Interface mutations in an antibody Fv designed against a Lachnospiraceae protein

The target is a dinitrogenase iron-molybdenum cofactor biosynthesis domain-containing protein from Lachnospiraceae.

Target sequence (residues cited without a prefix): MKKIAITVNNENDNIYWQFGHCPRFKVFEVNDENHIVSYGYLPAGDDQGGQKLEAMVQNDVSVIISEGMGPGVVDKIEEEGLSIDVYAGVKGKADDAIIKYLAGMLEDDLLTVH

Starting Fv (heavy chain H: and light chain L:, each numbered sequentially): VH: EVQLVESGGGLVQPKGSLKLSCAASGFTFSKREFNWVRQAPGKGLEWVARIGPKTNNYVTYYADSVKDRFTISRDDSQSMLYLQMNNLKTEDTAMYYCVRGIAGYWGQGTSVTVSS VL: DIQMTQSPASLSASVGETVTITCRASGNIGYNLAWFQQKQGKSPQLLVYNAFDLADGVPSRFSGSGSGTQYSLKINSLQPEDFGSYYCQHGYTLPLTFGGGTKLEIK

Modelled complex:
């Protein structure tokens, strides 16, 4: 069982441009055969990127998918040895991204970290 | 630019052992899931084994035909995937491919022939 | 285990024709189906995943369709570079299983 959190805007499931300012996450729960067994939304509020990252840890999230990711958050994951993989530079709909991720077709670009 | 390059194939006798390698480049290896898939000469494709990333505790799965004889492993620091094959049988004769994800990118394969 | 039955086993067609290859799964696979092309002496190359989605760089003359246990790959306006073998694969449960293949030959 693993959880994948995708930044989404409030009005639809389009991927939000920035992890640190995203209003919520769409969180997918996936079994060991890569089946989506459930999903839900986690409100992010006005918390800063570091607090959002702490929320990911508290909710046992192991994968974060976003278009933008602040350098401080990336550095904190590395410095603290957090068991979280990041896919940055991802655009479009959350539901398309999760399908690509599970198929091994989701590319990332850490150079788009903002 | 995603590249997967298998190596370590060859001719081996029944009950022998062989270790295959897959060198990966052009992507972040440590966060990807990998599979081995094989193809016997003139035959179809058969899934062999899977290994998850560190964030999934490196969980492994095996086809029944190779369980307890084959061991999939990885070295994230070297971006290498491995398949240790023990107690080889003639029916293990195949081209072996490393694959990123379920259906993702495939290497060019390495040939294993098990013959006396 | 889920078995994949692929048909036809071989197919002969002319450049410009439209062909369809089918796969039937022995159980529901929830759109977890991929199509691969394998040219002689080469590794398989992904064409379609999730039953409908074209892999990057795959021409739009390829399309996938289906639901439940029945899936198809359609190739419109066949080109000389399209001949070779085609395989379907489900990714729904372990073991992952592949169809028996379709050899597409240019008439």
């Amino acid at each position: 069982m693993k959880k994948i959190a995708i930044t989404v805007n409030n009005e639809n499931d389009n991927i939000y441009w920035q992890f640190g300012h995203c209003p919520r996450f769409k969180v997918f729960e996936v079994n060991d055969e890569n089946h989506i067994v459930s999903y839900g939304y986690l409100p992010a509020g006005d918390d800063q990127g570091g607090q959002k990252l702490e929320a990911m840890v508290q909710n046992d999230v192991s994968v974060i998918i976003s278009e933008g990711m602040g350098p401080g958050v990336v550095d904190k994951i590395e410095e603290e040895g957090l068991s979280i993989d990041v896919y940055a530079g991802v655009k479009g709909k959350a539901d398309d991204a999760i399908i690509k991720y599970l198929a091994g077709m989701l590319e990332d670009d850490l150079l788009t970290v903002h | 630019e995603v590249q997967l390059v298998e190596s370590g194939g060859g001719l081996v006798q029944p009950k022998g052992s062989l270790k295959l390698s897959c060198a990966a480049s052009g992507f972040t290896f440590s966060k990807r899931e990998f599979n081995w898939v094989r193809q016997a000469p003139g035959k179809g494709l058969e899934w062999v084994a899977r290994i998850g990333p560190k964030t999934n505790n490196y969980v492994t799965y095996y086809a029944d035909s190779v369980k307890d004889r084959f061991t999939i492993s990885r070295d994230d620091s070297q971006s290498m995937l491995y398949l240790q094959m023990n107690n080889l049988k003639t029916e293990d004769t195949a081209m072996y491919y490393c694959v990123r994800g379920i259906a993702g990118y495939w290497g060019q394969g390495t040939s294993v022939t098990v013959s006396s | 285990d889920i078995q994949m039955t692929q048909s036809p086993a071989s197919l002969s067609a002319s450049v410009g024709e439209t062909v369809t290859i089918t796969c039937r799964a022995s159980g529901n696979i929830g759109y977890n189906l991929a199509w691969f092309q394998q040219k002689q002496g080469k590794s398989p190359q992904l064409l379609v995943y999730n039953a409908f989605d074209l892999a990057d760089g795959v021409p739009s003359r390829f399309s996938g369709s289906g639901s439940g246990t029945q899936y198809s790959l359609k190739i419109n306006s066949l080109q000389p570079e399209d001949f070779g073998s085609y395989y379907c694969q489900h990714g729904y449960t372990l073991p992952l299983t592949f169809g028996g293949g379709t050899k597409l030959e240019i008439k």

All structures are computed models, and all effects on binding are predicted from them rather than measured.

Trial 1. H:K31Y, in CDR-H1, scores above the starting design and becomes the incumbent. The lysine packs against Asp85 and Tyr87, hydrogen bonds to the Val86 backbone and forms a salt bridge with Asp108. Tyrosine gives up the salt bridge and a bond from its own backbone to Tyr87, but keeps the rest and extends the packing to Asp108 and Leu111. Elsewhere, H:Thr28 gains hydrogen bonds to Asp108, H:Thr55 shifts from Ser83 and Ile84 to Ser62, and H:Arg32 leaves Tyr87. A broad aromatic ring appears to cover this patch better than a flexible, charged chain.

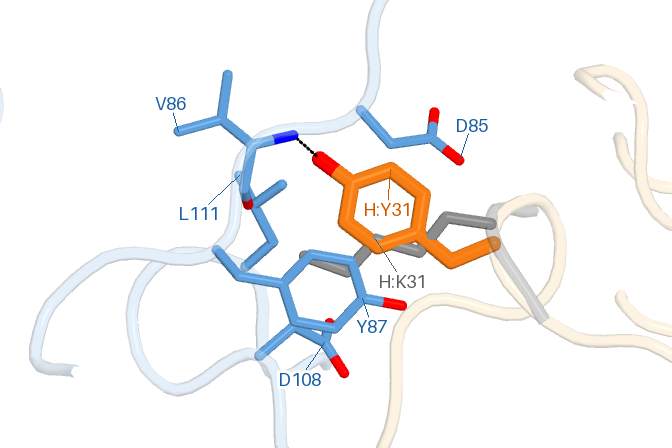
H:K31Y beside Asp85, Val86, Tyr87, Asp108 and Leu111, with the old side chain gray, the new one orange and target residues blue. These views use one predicted model apiece and draw its polar contacts as dashes; a bond that most other predictions lack is treated as absent in the text.

Trial 2. H:R32K/L:L94S scores far below the incumbent. In CDR-H1, H:Arg32 forms salt bridges with Glu107 and Asp108 and hydrogen bonds to the Leu106 backbone, while in CDR-L3 the backbone of L:Leu94 bonds to Glu33. The variant cannot be placed reliably on the target. Lysine keeps the charge but lacks the branched guanidinium group that can engage several partners at once, a plausible cost, although the serine may also contribute.

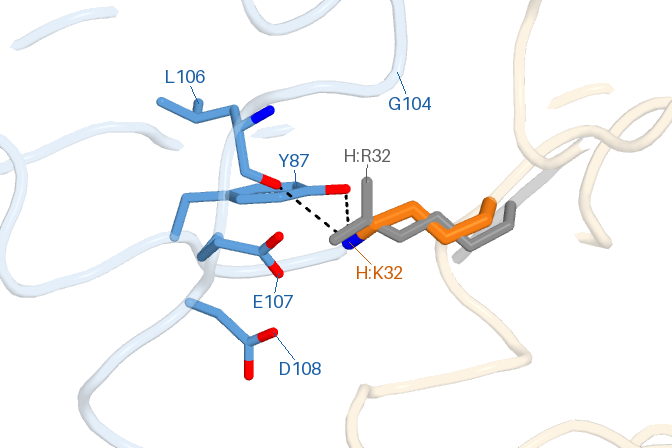
H:R32K with target residues Tyr87, Gly104, Leu106, Glu107 and Asp108.

Trial 3. The CDR-H1 pair H:T28V/H:E33P is expected to reduce affinity greatly. In the incumbent, H:Thr28 hydrogen bonds to Asp108 through both backbone and side chain, and H:Glu33 bonds to Asn34. Valine lacks the hydroxyl, while proline removes the carboxylate and constrains the loop. With no dependable model of the new complex, either loss remains a possible cause.

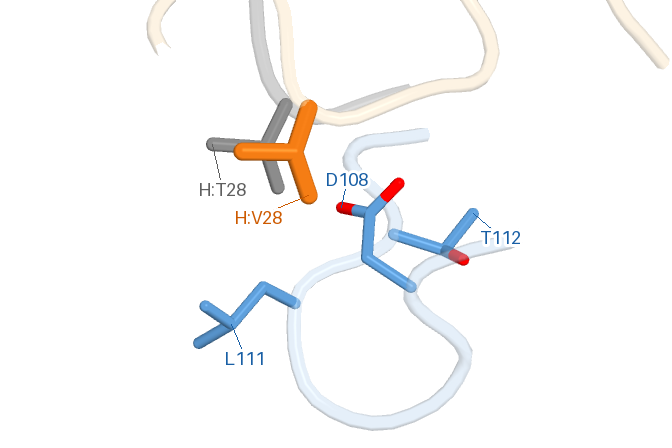
H:T28V, superimposed on the incumbent's pose, near Asp108, Leu111 and Thr112.

Trial 4. With H:Y31R, the design falls far below the incumbent. The mutation removes the ring that lies against Asp85, Tyr87, Asp108 and Leu111. Arginine could in principle pair with either aspartate, but the modelled pose is too uncertain to show its contacts. Together with the earlier lysine, the result suggests that positive charge is a poor substitute for tyrosine's packing.

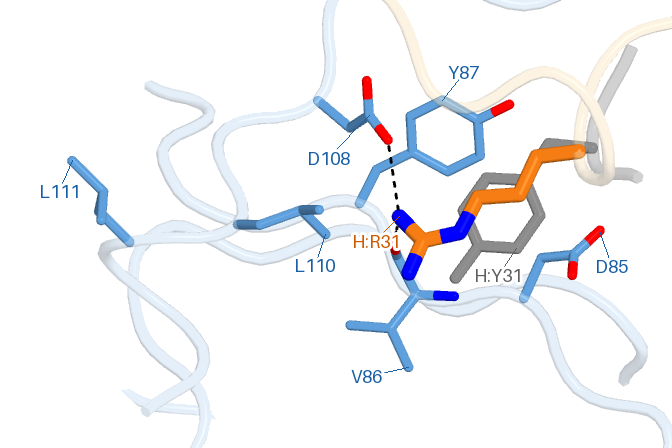
H:Y31R among Asp85, Val86, Tyr87, Asp108, Leu110 and Leu111.

Trial 5. A large reduction in affinity is expected from H:Y31L/H:Y105L. The first mutation trades the flat CDR-H1 ring for a shorter, branched side chain, and the second removes the CDR-H3 tyrosine that hydrogen bonds to Glu107. Leucine offers neither an aromatic face nor a hydroxyl, so both sites may suffer, but the effects are not separated and no trustworthy pose emerges.

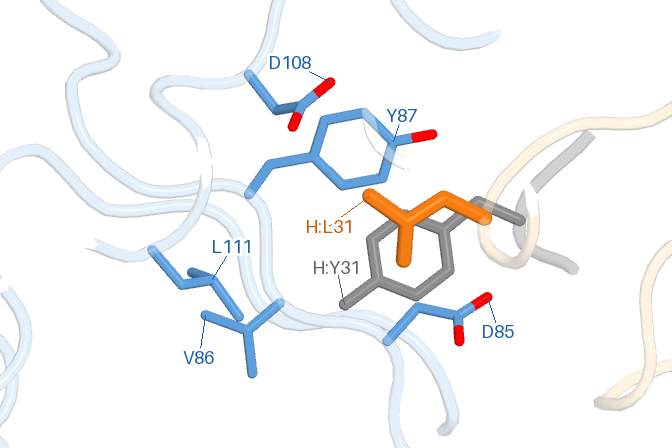
H:Y31L with Asp85, Val86, Tyr87, Asp108 and Leu111 of the target.

Trial 6. H:K54S, in CDR-H2, scores below the incumbent. Lysine and serine alike only graze Ser83, so the contacts do not explain the difference. Losing a positive charge near an acidic target could matter at longer range, though this is conjecture.

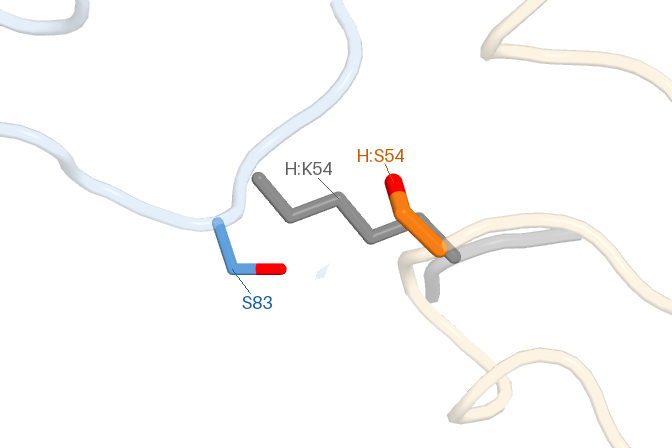
H:K54S next to target residue Ser83.

Trial 7. H:F27L/H:Y31L is expected to reduce affinity sharply. H:Phe27 makes only glancing contact with Asp108 and may serve mainly to support CDR-H1, whereas H:Tyr31 lies directly on the target. The variant's binding mode is unresolved. Leucine at H:31 has now appeared in two unfavorable pairs, which casts suspicion on it without isolating its effect.

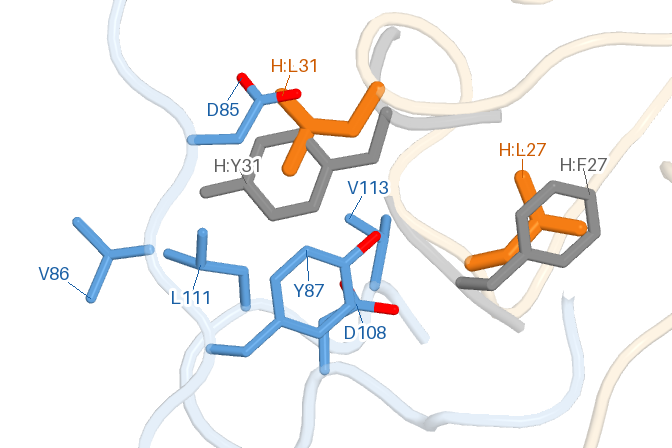
H:F27L/H:Y31L, laid onto the incumbent's pose, with Asp85, Tyr87, Asp108, Leu111 and Val113.

Trial 8. The CDR-L3 mutation L:Y92F scores far below the incumbent. L:Tyr92 packs against His35 and hydrogen bonds to it through the antibody backbone. Phenylalanine should be capable of both interactions, yet the variant has no reliable placement. The hydroxyl therefore seems to matter in a way that the incumbent's contacts do not reveal.

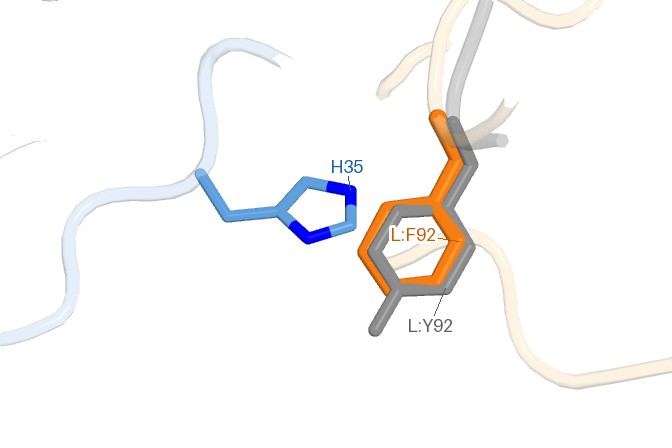
L:Y92F beside target residue His35.

Trial 9. H:Y31D is expected to weaken binding substantially. Aspartate is too short to cover the surface that tyrosine spans, and it would bring a negative charge close to Asp85 and Asp108. Lost packing and repulsion are both reasonable inferences, although the complex is not modelled well enough to confirm them.

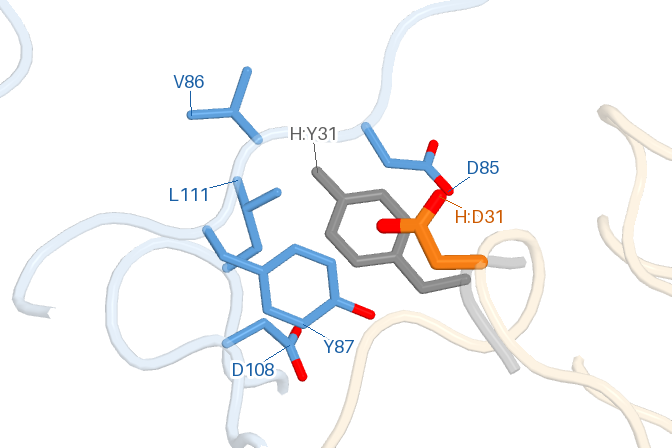
H:Y31D, overlaid on the incumbent's pose, near Asp85, Val86, Tyr87, Asp108 and Leu111.

Trial 10. H:G26M/H:Y31R scores far below the incumbent. Position H:26, in CDR-H1, makes no persistent target contact as either glycine or methionine. H:Arg31 keeps the packing on Asp85 and Tyr87 and the bond to the Val86 backbone, but replaces packing on Asp108 and Leu111 with a salt bridge to Asp108. H:Thr55 moves from Ser62 to Ser83 and bonds to Asp85, and H:Tyr105 meets Met105. Since arginine alone also fares poorly, it probably accounts for much of the loss, despite the salt bridge.

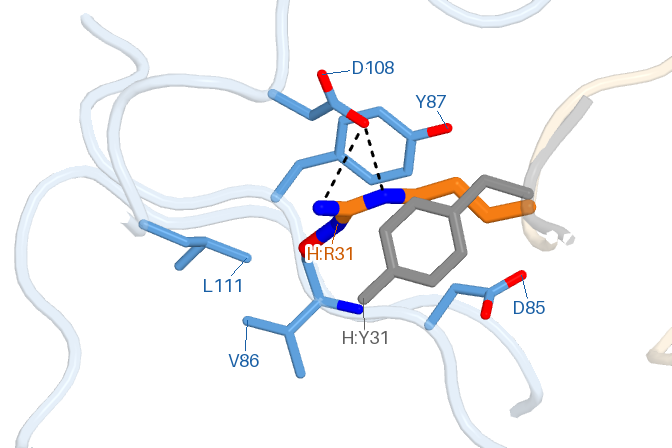
H:Y31R with target residues Asp85, Val86, Tyr87, Asp108 and Leu111.

Trial 11. Predicted affinity drops steeply with H:Y31G. All of the tyrosine's packing disappears, as does its bond to Val86, leaving a hydrogen bond from the glycine backbone to Tyr87. H:Arg32 settles against Tyr87 and H:Thr55 against Ser83 and Ile84, but these gains evidently do not make up for the missing ring. Glycine may also loosen the loop.

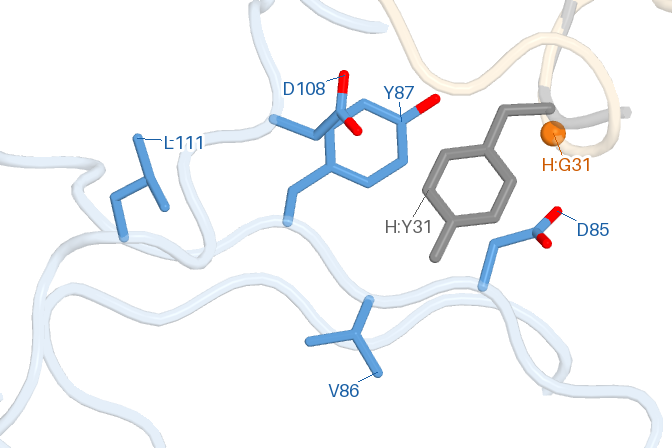
H:Y31G opposite Asp85, Val86, Tyr87, Asp108 and Leu111.

Trial 12. H:T55D, in CDR-H2, scores far below the incumbent. Threonine rests against Ser62, whereas aspartate packs against Lys2 and forms a salt bridge with it. The new carboxylate also lies close to Asp85, however, and the backbone bond from L:Leu94 to Glu33 is lost. Repulsion from Asp85 may outweigh the attraction to Lys2, a reason to judge any salt bridge together with the charges around it.

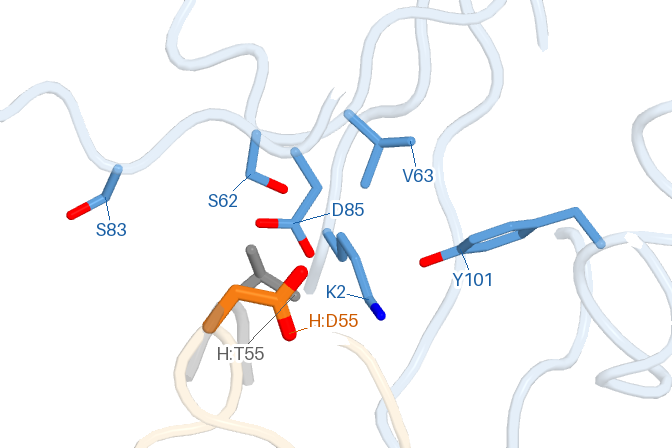
H:T55D with Lys2, Ser62, Ser83 and Asp85 of the target.

Trial 13. L:Y92V is expected to reduce affinity by a wide margin. Where tyrosine packs against His35 and makes a backbone hydrogen bond to it, valine merely brushes His35 and Glu33. The nearby bond from L:Leu94 to Glu33 also disappears. The tyrosine side chain may thus help position the CDR-L3 backbone, although the phenylalanine result indicates that a ring alone is insufficient.

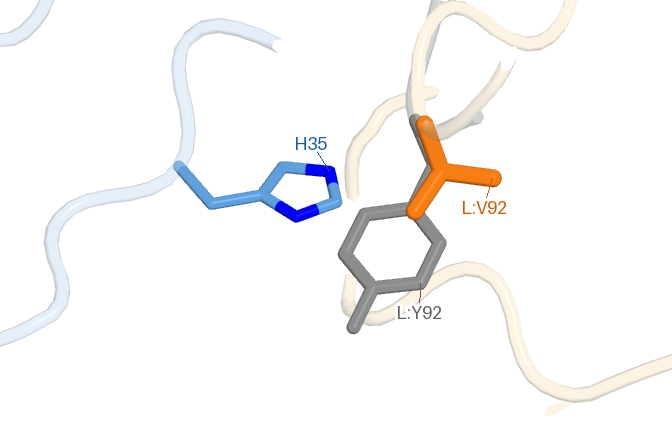
L:Y92V alongside target residue His35.

Trial 14. H:T28H scores above the incumbent and is carried forward with H:K31Y. Histidine preserves both the backbone and side-chain hydrogen bonds that threonine makes to Asp108, and adds packing against Asp108 and Leu110. H:Tyr105 gains packing on Glu107, while H:Arg32 loses its salt bridge to that residue. The likely benefit is that the imidazole ring covers more of the target loop while remaining a polar partner for the aspartate.

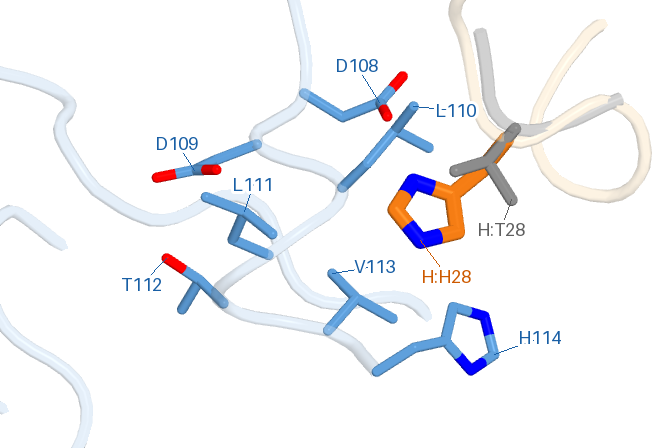
H:T28H beside the target segment from Asp108 to His114, including Leu110.

Trial 15. The CDR-H3 mutation H:G101E is expected to reduce affinity relative to the new incumbent. Glycine has no stable contact with the target, and glutamate reaches Gly104. Meanwhile, H:Glu33 loses its bond to Asn34, and H:Thr55 loses both a bond to Lys2 and its packing on Ser62. Accommodating the larger, charged side chain may shift the Fv enough to cost more than the new contact provides.

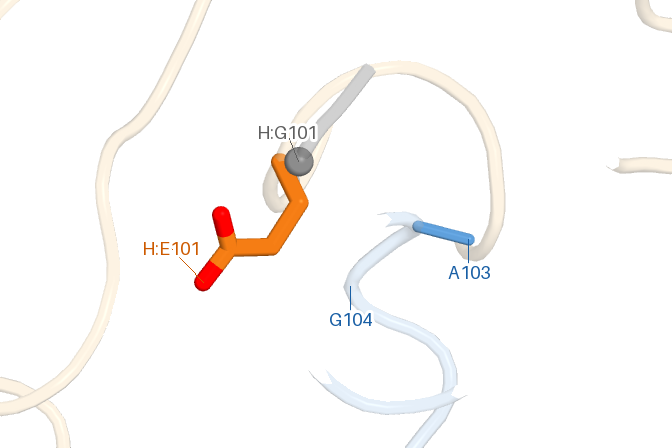
H:G101E near target residues Ala103 and Gly104.

Trial 16. H:T55N/L:L94T is expected to enhance affinity, and both mutations are kept. H:Thr55 bonds to Lys2 and touches Ser62, whereas asparagine packs against Lys2 and hydrogen bonds to both Lys2 and Asp85. Its neutral amide can donate and accept, which plausibly suits these opposite charges better than aspartate does. L:Thr94 retains leucine's backbone bond to Glu33 and adds one from its hydroxyl. H:Asn56 exchanges its bond to Lys2 for packing on Asp32 and a bond to that residue's backbone, and framework H:Tyr61 meets Glu33. The gain cannot be assigned to either mutation alone.

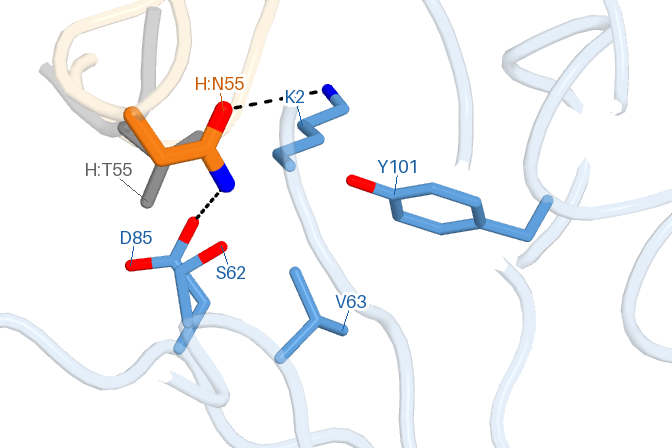
H:T55N with Lys2, Ser62, Val63, Asp85 and Tyr101.

The best design overall, H:T28H/H:K31Y/H:T55N/L:L94T, scores far above the starting Fv, and its interface is predicted with confidence.

Its sequence is: VH: EVQLVESGGGLVQPKGSLKLSCAASGFHFSYREFNWVRQAPGKGLEWVARIGPKNNNYVTYYADSVKDRFTISRDDSQSMLYLQMNNLKTEDTAMYYCVRGIAGYWGQGTSVTVSS VL: DIQMTQSPASLSASVGETVTITCRASGNIGYNLAWFQQKQGKSPQLLVYNAFDLADGVPSRFSGSGSGTQYSLKINSLQPEDFGSYYCQHGYTTPLTFGGGTKLEIK

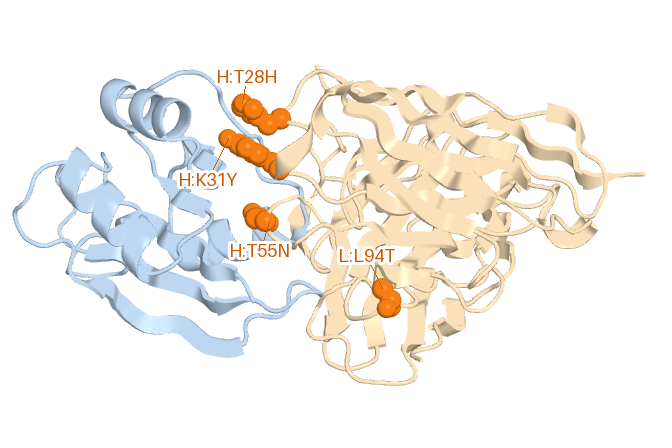
The whole final complex, with the target pale blue, the binder pale orange and side chains that differ from the start as orange spheres.

The predictions favor a binder whose CDR-H1 combines ring packing with hydrogen bonding. Tyrosine is the best residue tried at H:31, where it spans Asp85, Tyr87 and Asp108, and histidine at H:28 extends the coverage to Leu110. In the final model, H:Arg32 pairs with both Glu107 and Asp108, while H:Arg100 and H:Tyr105 also engage Glu107 and H:Glu33 bonds to Asn34. These residues appear worth keeping, although none is tested alone.

Elsewhere, the models favor neutral polar side chains against the target's charges: asparagine at H:55 for Lys2 and Asp85, and threonine at L:94 for Glu33, supported only as a pair. Tyrosine is preferred at L:92 against His35, and lysine over serine at H:54. L:Leu46, L:Tyr49 and L:Asn50 cover Ile99, Ala103 and Met105, but their preferences are untested.

The changes predicted to be worth avoiding are charged residues or glycine at H:31, acidic residues at H:55 or H:101, and trimming L:Tyr92, even by its hydroxyl alone. On this target, a new salt bridge appears to be a poor trade when it sacrifices aromatic packing or brings like charges together.